Mutational analysis of a nanobody designed against ComE operon protein 1

The target is ComE operon protein 1 from Eubacteriales.

Target sequence: MPVEIVIHVEGMVEKTLVFDQEPTVQMVIDELDVGHEAALECLNMTVVLSHEDHLYIQKKQEGLISLNKASKVELMEIKGIGEKRAEAIIAARPFSRLEDLLNVKGIGEKSYQNYRPYLCL

Starting nanobody (numbered sequentially, like the target, rather than by an antibody scheme): QVQLVESGGGPVEAGGSLRLSCAASGRTDSIKAMAWFRQAPGKEREFLSVLRLSDGSTSIADSVKGRFTMSRDPAKITVYLQMNGLKPEDTAVYYCAAFFRRPSGYPGYVVYSLDWGQGTQVTVSS

Modelled complex:
């Protein structure tokens, strides 16, 4: 079977799945045993994923910062997010997934991985 | 339950060629396909090529089409990645993967899980 849609799951579950058609986030979650400690409320279940997409599954915890709703000051509480970067994040709203942070100027893979443990969509 | 061992990596000059091998051992009768991926420093793992074991058909990512070719040994579960015209941006750890069919809860969807090898380093110099 040719490889169609590779999805890399990270965080609470580390697994790679391959679908023959583009799945939604909900479909990916349904193929996993994520457990009740996964912060599924931080995901948009209706988003359709594409080939090579990564999906970060956050742990339930206090003090997660909303990517779409947090103030500039709240965003700047995350180490590495200064005023300019916080403004760029706000200007790029709304985000459909945490991984969309990679589309914000100045945010690369290392920065994204450093920020994501503190974020919820 | 399946072990994948990559080999054939190493240093190579730009414009050169390498042939990577991946041998599968253990319970290999359940493998439906084998694939190559790579991960360059600071980047996400990238799909390169897949070979379906039932008929030998292959698919290759656009990024390497025309330069990389995947094949298999007909006598055993071993696949190869022939890499020609290598460039410094091809520097990465190259991973072999084996595909196993999963039951899907969604009608009309086919789902596989992947098992990975340990990887082999390819370094392309100037």
């Amino acid at each position: 079977m040719p490889v169609e849609i590779v999805i890399h799951v990270e965080g609470m579950v580390e697994k790679t799945l391959v679908f023959d058609q583009e799945p939604t986030v909900q479909m990916v979650i349904d193929e996993l045993d994520v457990g009740h400690e996964a912060a599924l409320e931080c995901l948009n279940m209706t988003v359709v994923l594409s080939h090579e997409d990564h999906l970060y599954i956050q742990k339930k915890q206090e003090g997660l910062i909303s990517l779409n709703k947090a103030s500039k000051v709240e965003l700047m509480e995350i180490k590495g997010i200064g005023e300019k970067r916080a403004e760029a994040i706000i200007a790029a709203r709304p985000f459909s997934r945490l991984e969309d942070l990679l589309n914000v100027k100045g945010i690369g893979e290392k920065s994204y991985q450093n920020y994501r443990p503190y974020l919820c969509l | 339950q399946v072990q994948l061992v990559e080999s054939g990596g190493g240093p190579v000059e730009a414009g050169g060629s390498l042939r990577l091998s991946c041998a599968a051992s253990g319970r290999t009768d359940s493998i439906k396909a084998m694939a190559w991926f790579r991960q360059a420093p600071g980047k996400e793992r990238e799909f390169l090529s897949v070979l379906r074991l039932s008929d030998g058909s292959t698919s290759i990512a656009d990024s390497v089409k025309g330069r990389f070719t995947m094949s298999r040994d007909p006598a055993k579960i071993t696949v190869y990645l022939q890499m020609n015209g290598l460039k410094p941006e091809d520097t990465a750890v190259y991973y072999c993967a084996a595909f196993f069919r999963r039951p899907s809860g969604y009608p009309g969807y086919v789902v596989y899980s992947l098992d990975w090898g340990q990887g082999t380093q390819v370094t392309v110099s100037s």

All structures are computed, and every binding outcome is inferred from them rather than measured.

Round 1. The predicted effect of Y112F on binding is neutral. In the binder's third complementarity-determining region (CDR3), Tyr112 lies against target Met1 and Val18 and forms a main-chain hydrogen bond with Val18. Phe112 keeps that bond but loses the packing, while binder Arg102 gains a contact with target Leu17. The tyrosine hydroxyl appears dispensable, but removing it brings no advantage, so the starting sequence remains the working design.

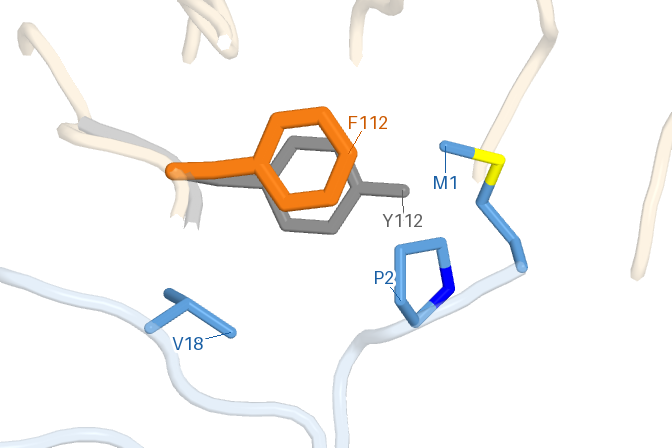
Y112F is shown with target Met1, Pro2 and Val18, with the old side chain in gray, the new one in orange and target residues in blue. The close-ups each come from a single predicted structure, whose polar contacts are dashed; only those that persist from model to model count as bonds in the text.

Round 2. With Y112G and S113D together, predicted binding worsens greatly. In the working design, Tyr112 engages target Met1 and Val18, while its CDR3 neighbor Ser113 only grazes target Thr16 and Leu17. The variant cannot be placed reliably on the target, so its contacts are unknown. Glycine removes the ring and may loosen a segment that pairs with the target backbone, but this round does not separate the two mutations. The pair is discarded.

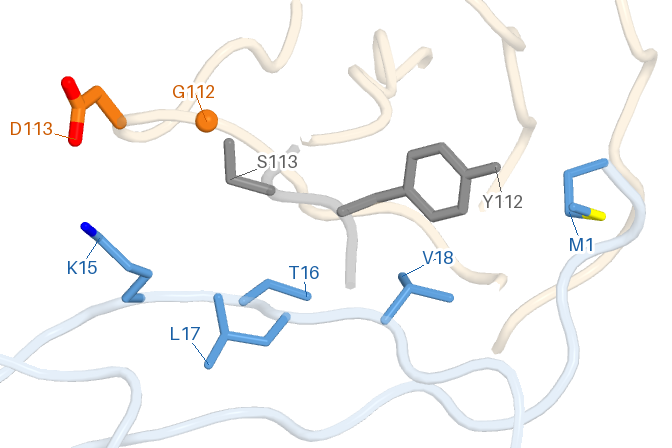
The Y112G and S113D variant is laid onto the earlier design's pose beside target Met1, Lys15, Thr16, Leu17 and Val18.

Round 3. G105P, compared with the working design, produces tighter predicted binding. This CDR3 position makes only glancing contact with target Glu31, whether as glycine or proline, so the contacts do not explain the gain. Proline restricts backbone rotation and may help hold the loop in its bound shape. G105P is carried forward.

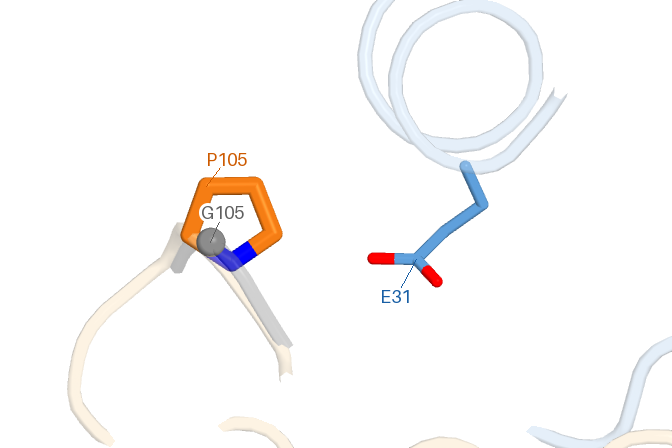
G105P is shown with target Glu31.

Round 4. The variant carrying F99Y and S104T is predicted to be a stronger binder than the working design. Both positions lie in CDR3. Tyr99 rests against target Val18 as Phe99 does, and Thr104 forms a hydrogen bond with target Glu31, which Ser104 hardly reaches. Elsewhere, binder Phe47 gains packing against target Val6 and binder Val50 against target Glu4, while binder Leu114 loses a main-chain hydrogen bond with target Thr16. A hydroxyl is a suitable partner for the glutamate, but neither mutation can be credited alone. Both enter the working design.

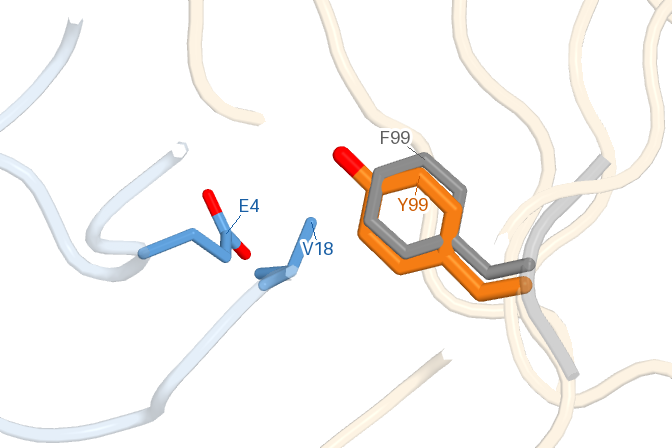
F99Y is shown with target Glu4 and Val18.

Round 5. Y112V is expected to impair binding severely. Binder Tyr112 both packs against target Val18 and pairs with its backbone, whereas the valine variant yields no dependable model of the complex. Given that phenylalanine is tolerated in round 1, a short, branched side chain seems unable to stand in for an aromatic ring. Tyr112 is retained.

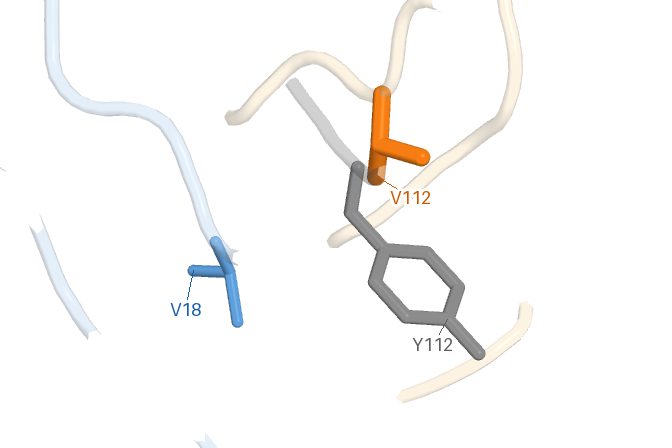
The Y112V variant is laid onto the earlier design's pose beside target Val18.

Round 6. The predicted effect of S113D alone is favorable. Binder Ser113 merely brushes target Thr16 and Leu17, whereas Asp113 forms a salt bridge with target Lys15. The new charge pair plausibly outweighs the accompanying loss of packing between binder Val50 and target Glu4. The result also points to Y112G as the likely liability in round 2, although the surrounding sequence now differs. S113D is carried forward.

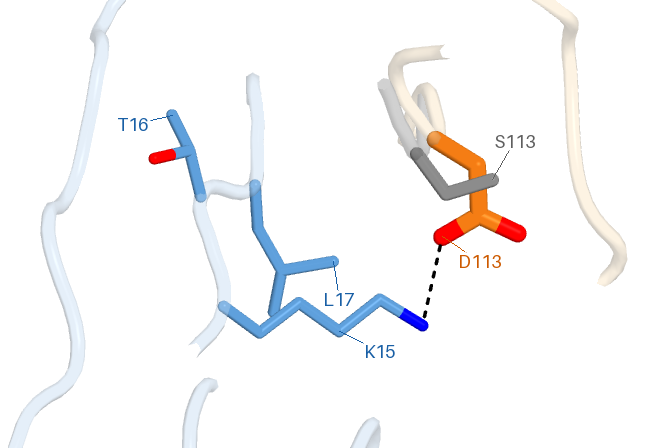
S113D is shown with target Lys15, Thr16 and Leu17.

Round 7. With V111Y, predicted binding worsens. Val111, in CDR3, sits against target Phe19 and Glu31. Tyr111 keeps both contacts and also reaches target Leu17, and binder Phe37 gains a contact with target Thr16. Binder Arg102, however, loses its salt bridge to target Glu31 and its hydrogen bond to that residue's backbone. The ring may be too bulky for a site that suits valine, so that additional contact does not mean a better fit. Val111 is retained.

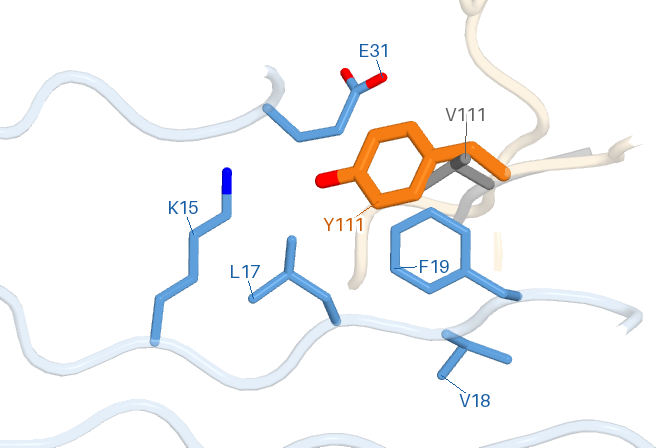
V111Y is shown with target Lys15, Leu17, Val18, Phe19 and Glu31.

Round 8. T104V and Y109L, compared with the working design, produce looser predicted binding. In CDR3, Val104 still touches target Glu31 but lacks the hydroxyl with which Thr104 can bond to it. Tyr109 lies against target Gln21 and Met27 and hydrogen-bonds to the backbone of target Glu22; Leu109 keeps only Gln21 of these and adds target Phe19. Packing is also lost between binder Arg52 and target Pro2, and between binder Val111 and target Glu31. Each mutation gives up a hydrogen bond, and either or both could account for the decline. Neither is kept.

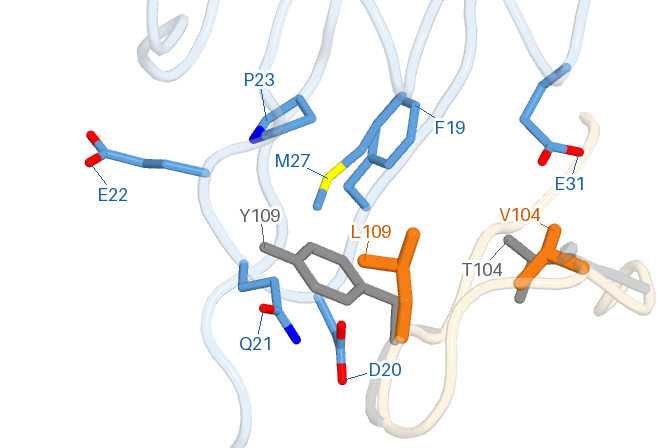
Y109L and T104V are shown with target residues including Phe19, Gln21, Glu22, Met27 and Glu31.

Round 9. The variant carrying P103R and V111Q is predicted to be a much weaker binder. Pro103, in CDR3, lightly touches target Glu31, and Arg103 finds no lasting partner despite its complementary charge. Gln111 keeps the contact that Val111 makes with target Phe19 but not the one with Glu31. Binder Tyr99 gains packing against target Glu4, but binder Asp113 loses its salt bridge with target Lys15, and binder Arg102 its bond to the Glu31 backbone. Removing proline may relax the loop, and polar glutamine may suit the Phe19 surface poorly; the two effects cannot be separated. The working design is unchanged.

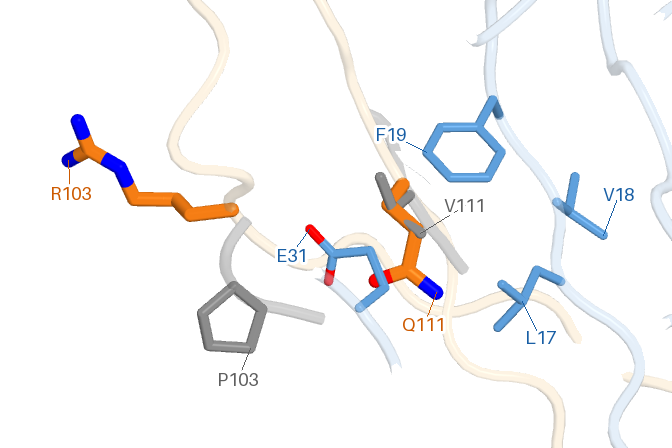
V111Q and P103R are shown with target Leu17, Val18, Phe19 and Glu31.

Round 10. Y99W is expected to impair binding greatly. Like Tyr99, binder Trp99 rests on target Val18, and it also reaches target Glu4, while binder Arg52 loses contact with target Pro2. These small changes do not explain so large a decline. One possibility is that the larger indole fits poorly in a space that accepts phenylalanine or tyrosine. Tyr99 is retained.

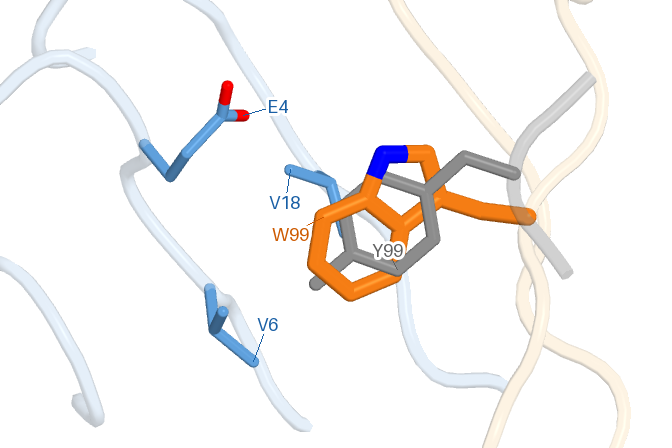
Y99W is shown with target Glu4, Val6 and Val18.

Round 11. The predicted effect of Y99G with R102A is strongly unfavorable. Binder Gly99 loses the ring's packing against target Val18 and makes no persistent contact in its place. Arg102, also in CDR3, forms a salt bridge with target Glu31 and a hydrogen bond to its backbone, whereas Ala102 only skims that residue. Binder Val50 regains contact with target Glu4, and binder Arg52 parts from target Pro2. Two large side chains are removed at once, so this round alone cannot apportion the loss. Both mutations are discarded.

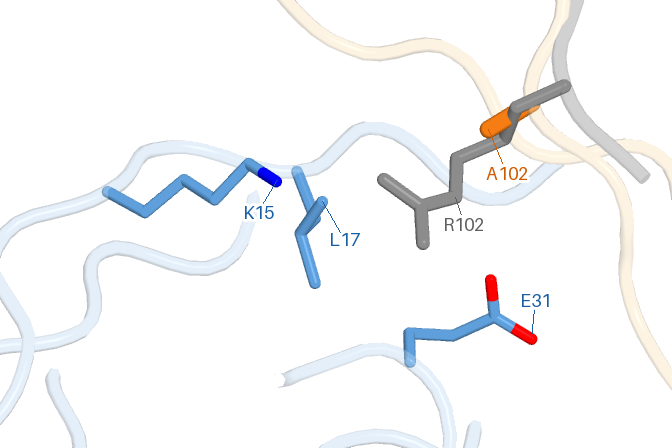
R102A is shown with target Lys15, Leu17 and Glu31.

Round 12. With R102L, predicted binding holds at about the same level. Binder Leu102 makes only marginal contact with target Leu17 and Glu31, giving up both polar interactions of Arg102 with Glu31. Packing of binder Phe47 against target Glu52 and of binder Arg52 against target Pro2 is also lost. Arg102 lies near the positively charged target Lys15, so relief of that repulsion may offset the losses. This tolerance suggests that Y99G is the more damaging mutation in round 11, although alanine need not behave like leucine. The working design keeps Arg102.

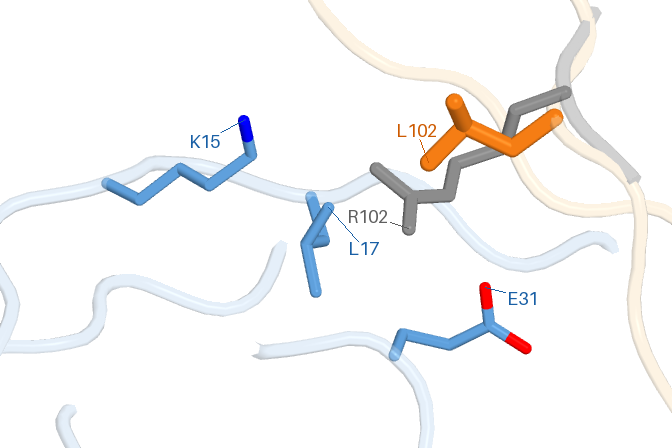
R102L is shown with target Lys15, Leu17 and Glu31.

Round 13. Y112F, now compared with a working design that carries F99Y, S104T, G105P and S113D, produces roughly equivalent predicted binding. Binder Phe112 preserves both the packing against target Val18 and the main-chain hydrogen bond with it. As in round 1, the ring appears sufficient without its hydroxyl. Tyr112 stays in place.

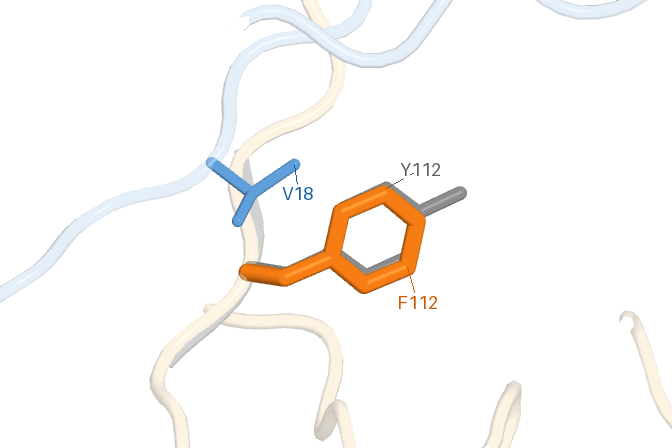
Y112F is shown with target Val18.

Round 14. As a variant of the working design, L114R is predicted to be a far weaker binder. Leu114, in CDR3, lies across target Thr16 and Val18. Arg114 instead contacts target Val6 and forms a salt bridge with target Glu4, which also gains a hydrogen bond from binder Tyr99. In the binder framework, Phe37 loses its packing against Val6, and Glu44 moves away from target His54 and the like-charged target Glu10. The new polar interactions apparently cannot make up for the packing lost along the target strands. Leu114 is retained.

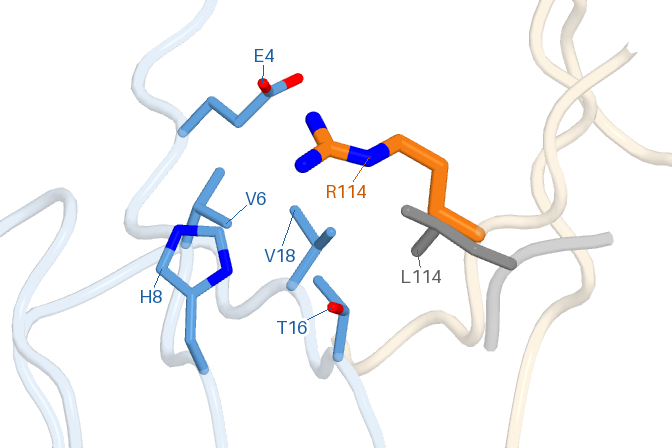
L114R is shown with target Glu4, Val6, His8, Thr16 and Val18.

Round 15. D113H is expected to impair binding. Binder His113 hydrogen-bonds to target Lys15 and Glu31 and packs against both, as well as target Leu17, but the salt bridge from Asp113 to Lys15 is gone. Binder Phe47 and Arg52 lose contact with target Glu52 and Pro2, respectively, and binder Arg102 loses its bond to the Glu31 backbone. Taken with round 6, this suggests that a negative charge beside Lys15 is worth more than the broader contacts of a mostly neutral histidine. Asp113 is retained.

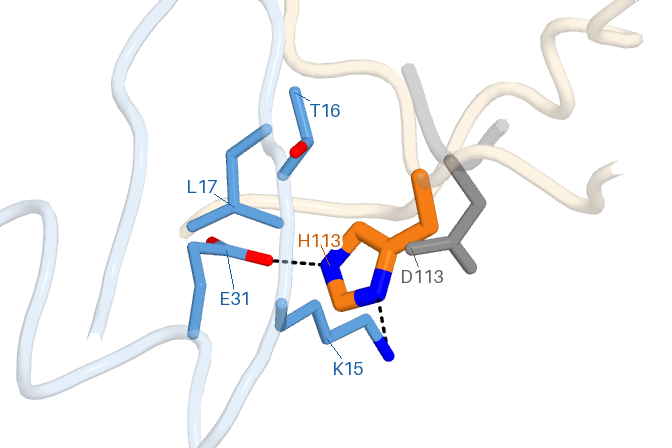
D113H is shown with target Lys15, Thr16, Leu17 and Glu31.

Round 16. The predicted effect of Y112I is strongly unfavorable. Whereas binder Tyr112 holds target Val18 through both packing and a main-chain bond, the placement of the isoleucine variant is too uncertain to assign contacts. Isoleucine is larger than valine yet also fares poorly, which suggests that this position needs the shape of an aromatic ring as well as hydrophobicity. The mutation is discarded.

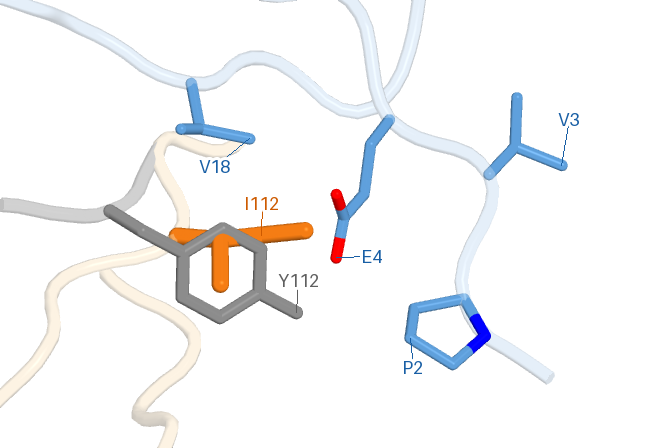
Y112I is shown with target Pro2, Val3, Glu4 and Val18.

Round 17. With Y112P, predicted binding worsens sharply. No reliable bound arrangement emerges to compare with the contacts between binder Tyr112 and target Val18. Proline lacks an aromatic ring, like the other poorly tolerated residues here. It also has no backbone amide hydrogen and fits poorly in strands, which may further hinder pairing with Val18. The working design is unchanged.

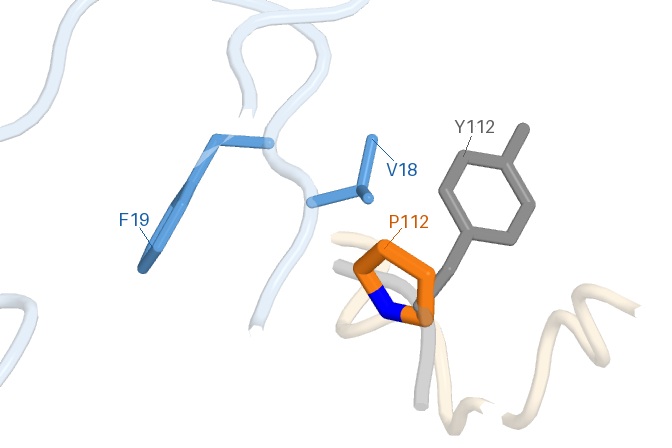
The Y112P variant is laid onto the earlier design's pose beside target Val18 and Phe19.

The best design overall is the one reached in round 6, carrying F99Y, S104T, G105P and S113D, all in CDR3. It is predicted to bind far better than the starting nanobody, and its interface is modelled with confidence.

Final sequence: QVQLVESGGGPVEAGGSLRLSCAASGRTDSIKAMAWFRQAPGKEREFLSVLRLSDGSTSIADSVKGRFTMSRDPAKITVYLQMNGLKPEDTAVYYCAAYFRRPTPYPGYVVYDLDWGQGTQVTVSS

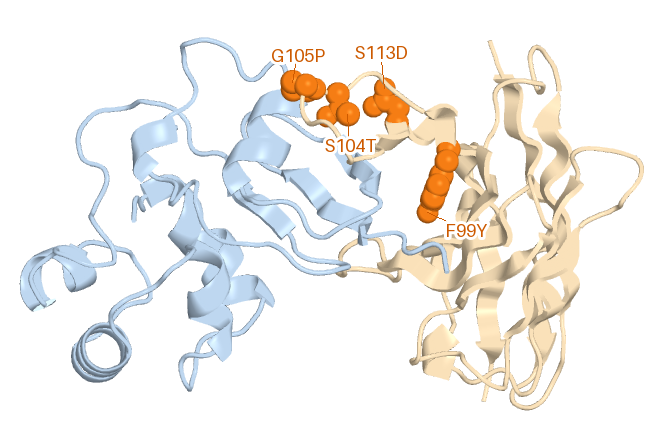
The whole final complex is shown with the target in pale blue, the binder in pale orange and the side chains that differ from the start as orange spheres.

The predictions favor a CDR3 that runs alongside the target strand, with binder Val110 and Tyr112 making main-chain hydrogen bonds to target Asp20 and Val18. Around Val18 and Phe19 they favor tyrosine or phenylalanine at binder position 112, a single aromatic ring at 99, a compact valine at 111 and a nonpolar leucine at 114. They also favor aspartate at 113, facing target Lys15, and proline at 105. Binder Thr104 and Tyr109 supply hydrogen bonds to target Glu31 and Glu22, although their value is inferred only from paired mutations, and position 102 accepts either arginine or leucine. Binder Phe37, Glu44, Phe47, Arg52, Tyr106, Gly108 and Trp116 complete the modelled interface but, like Val110, are untested. The predictions argue against glycine, proline or branched aliphatic residues at 112, larger rings at 99 or 111, histidine in place of Asp113, and arginine at 114, even where such a change adds new contacts.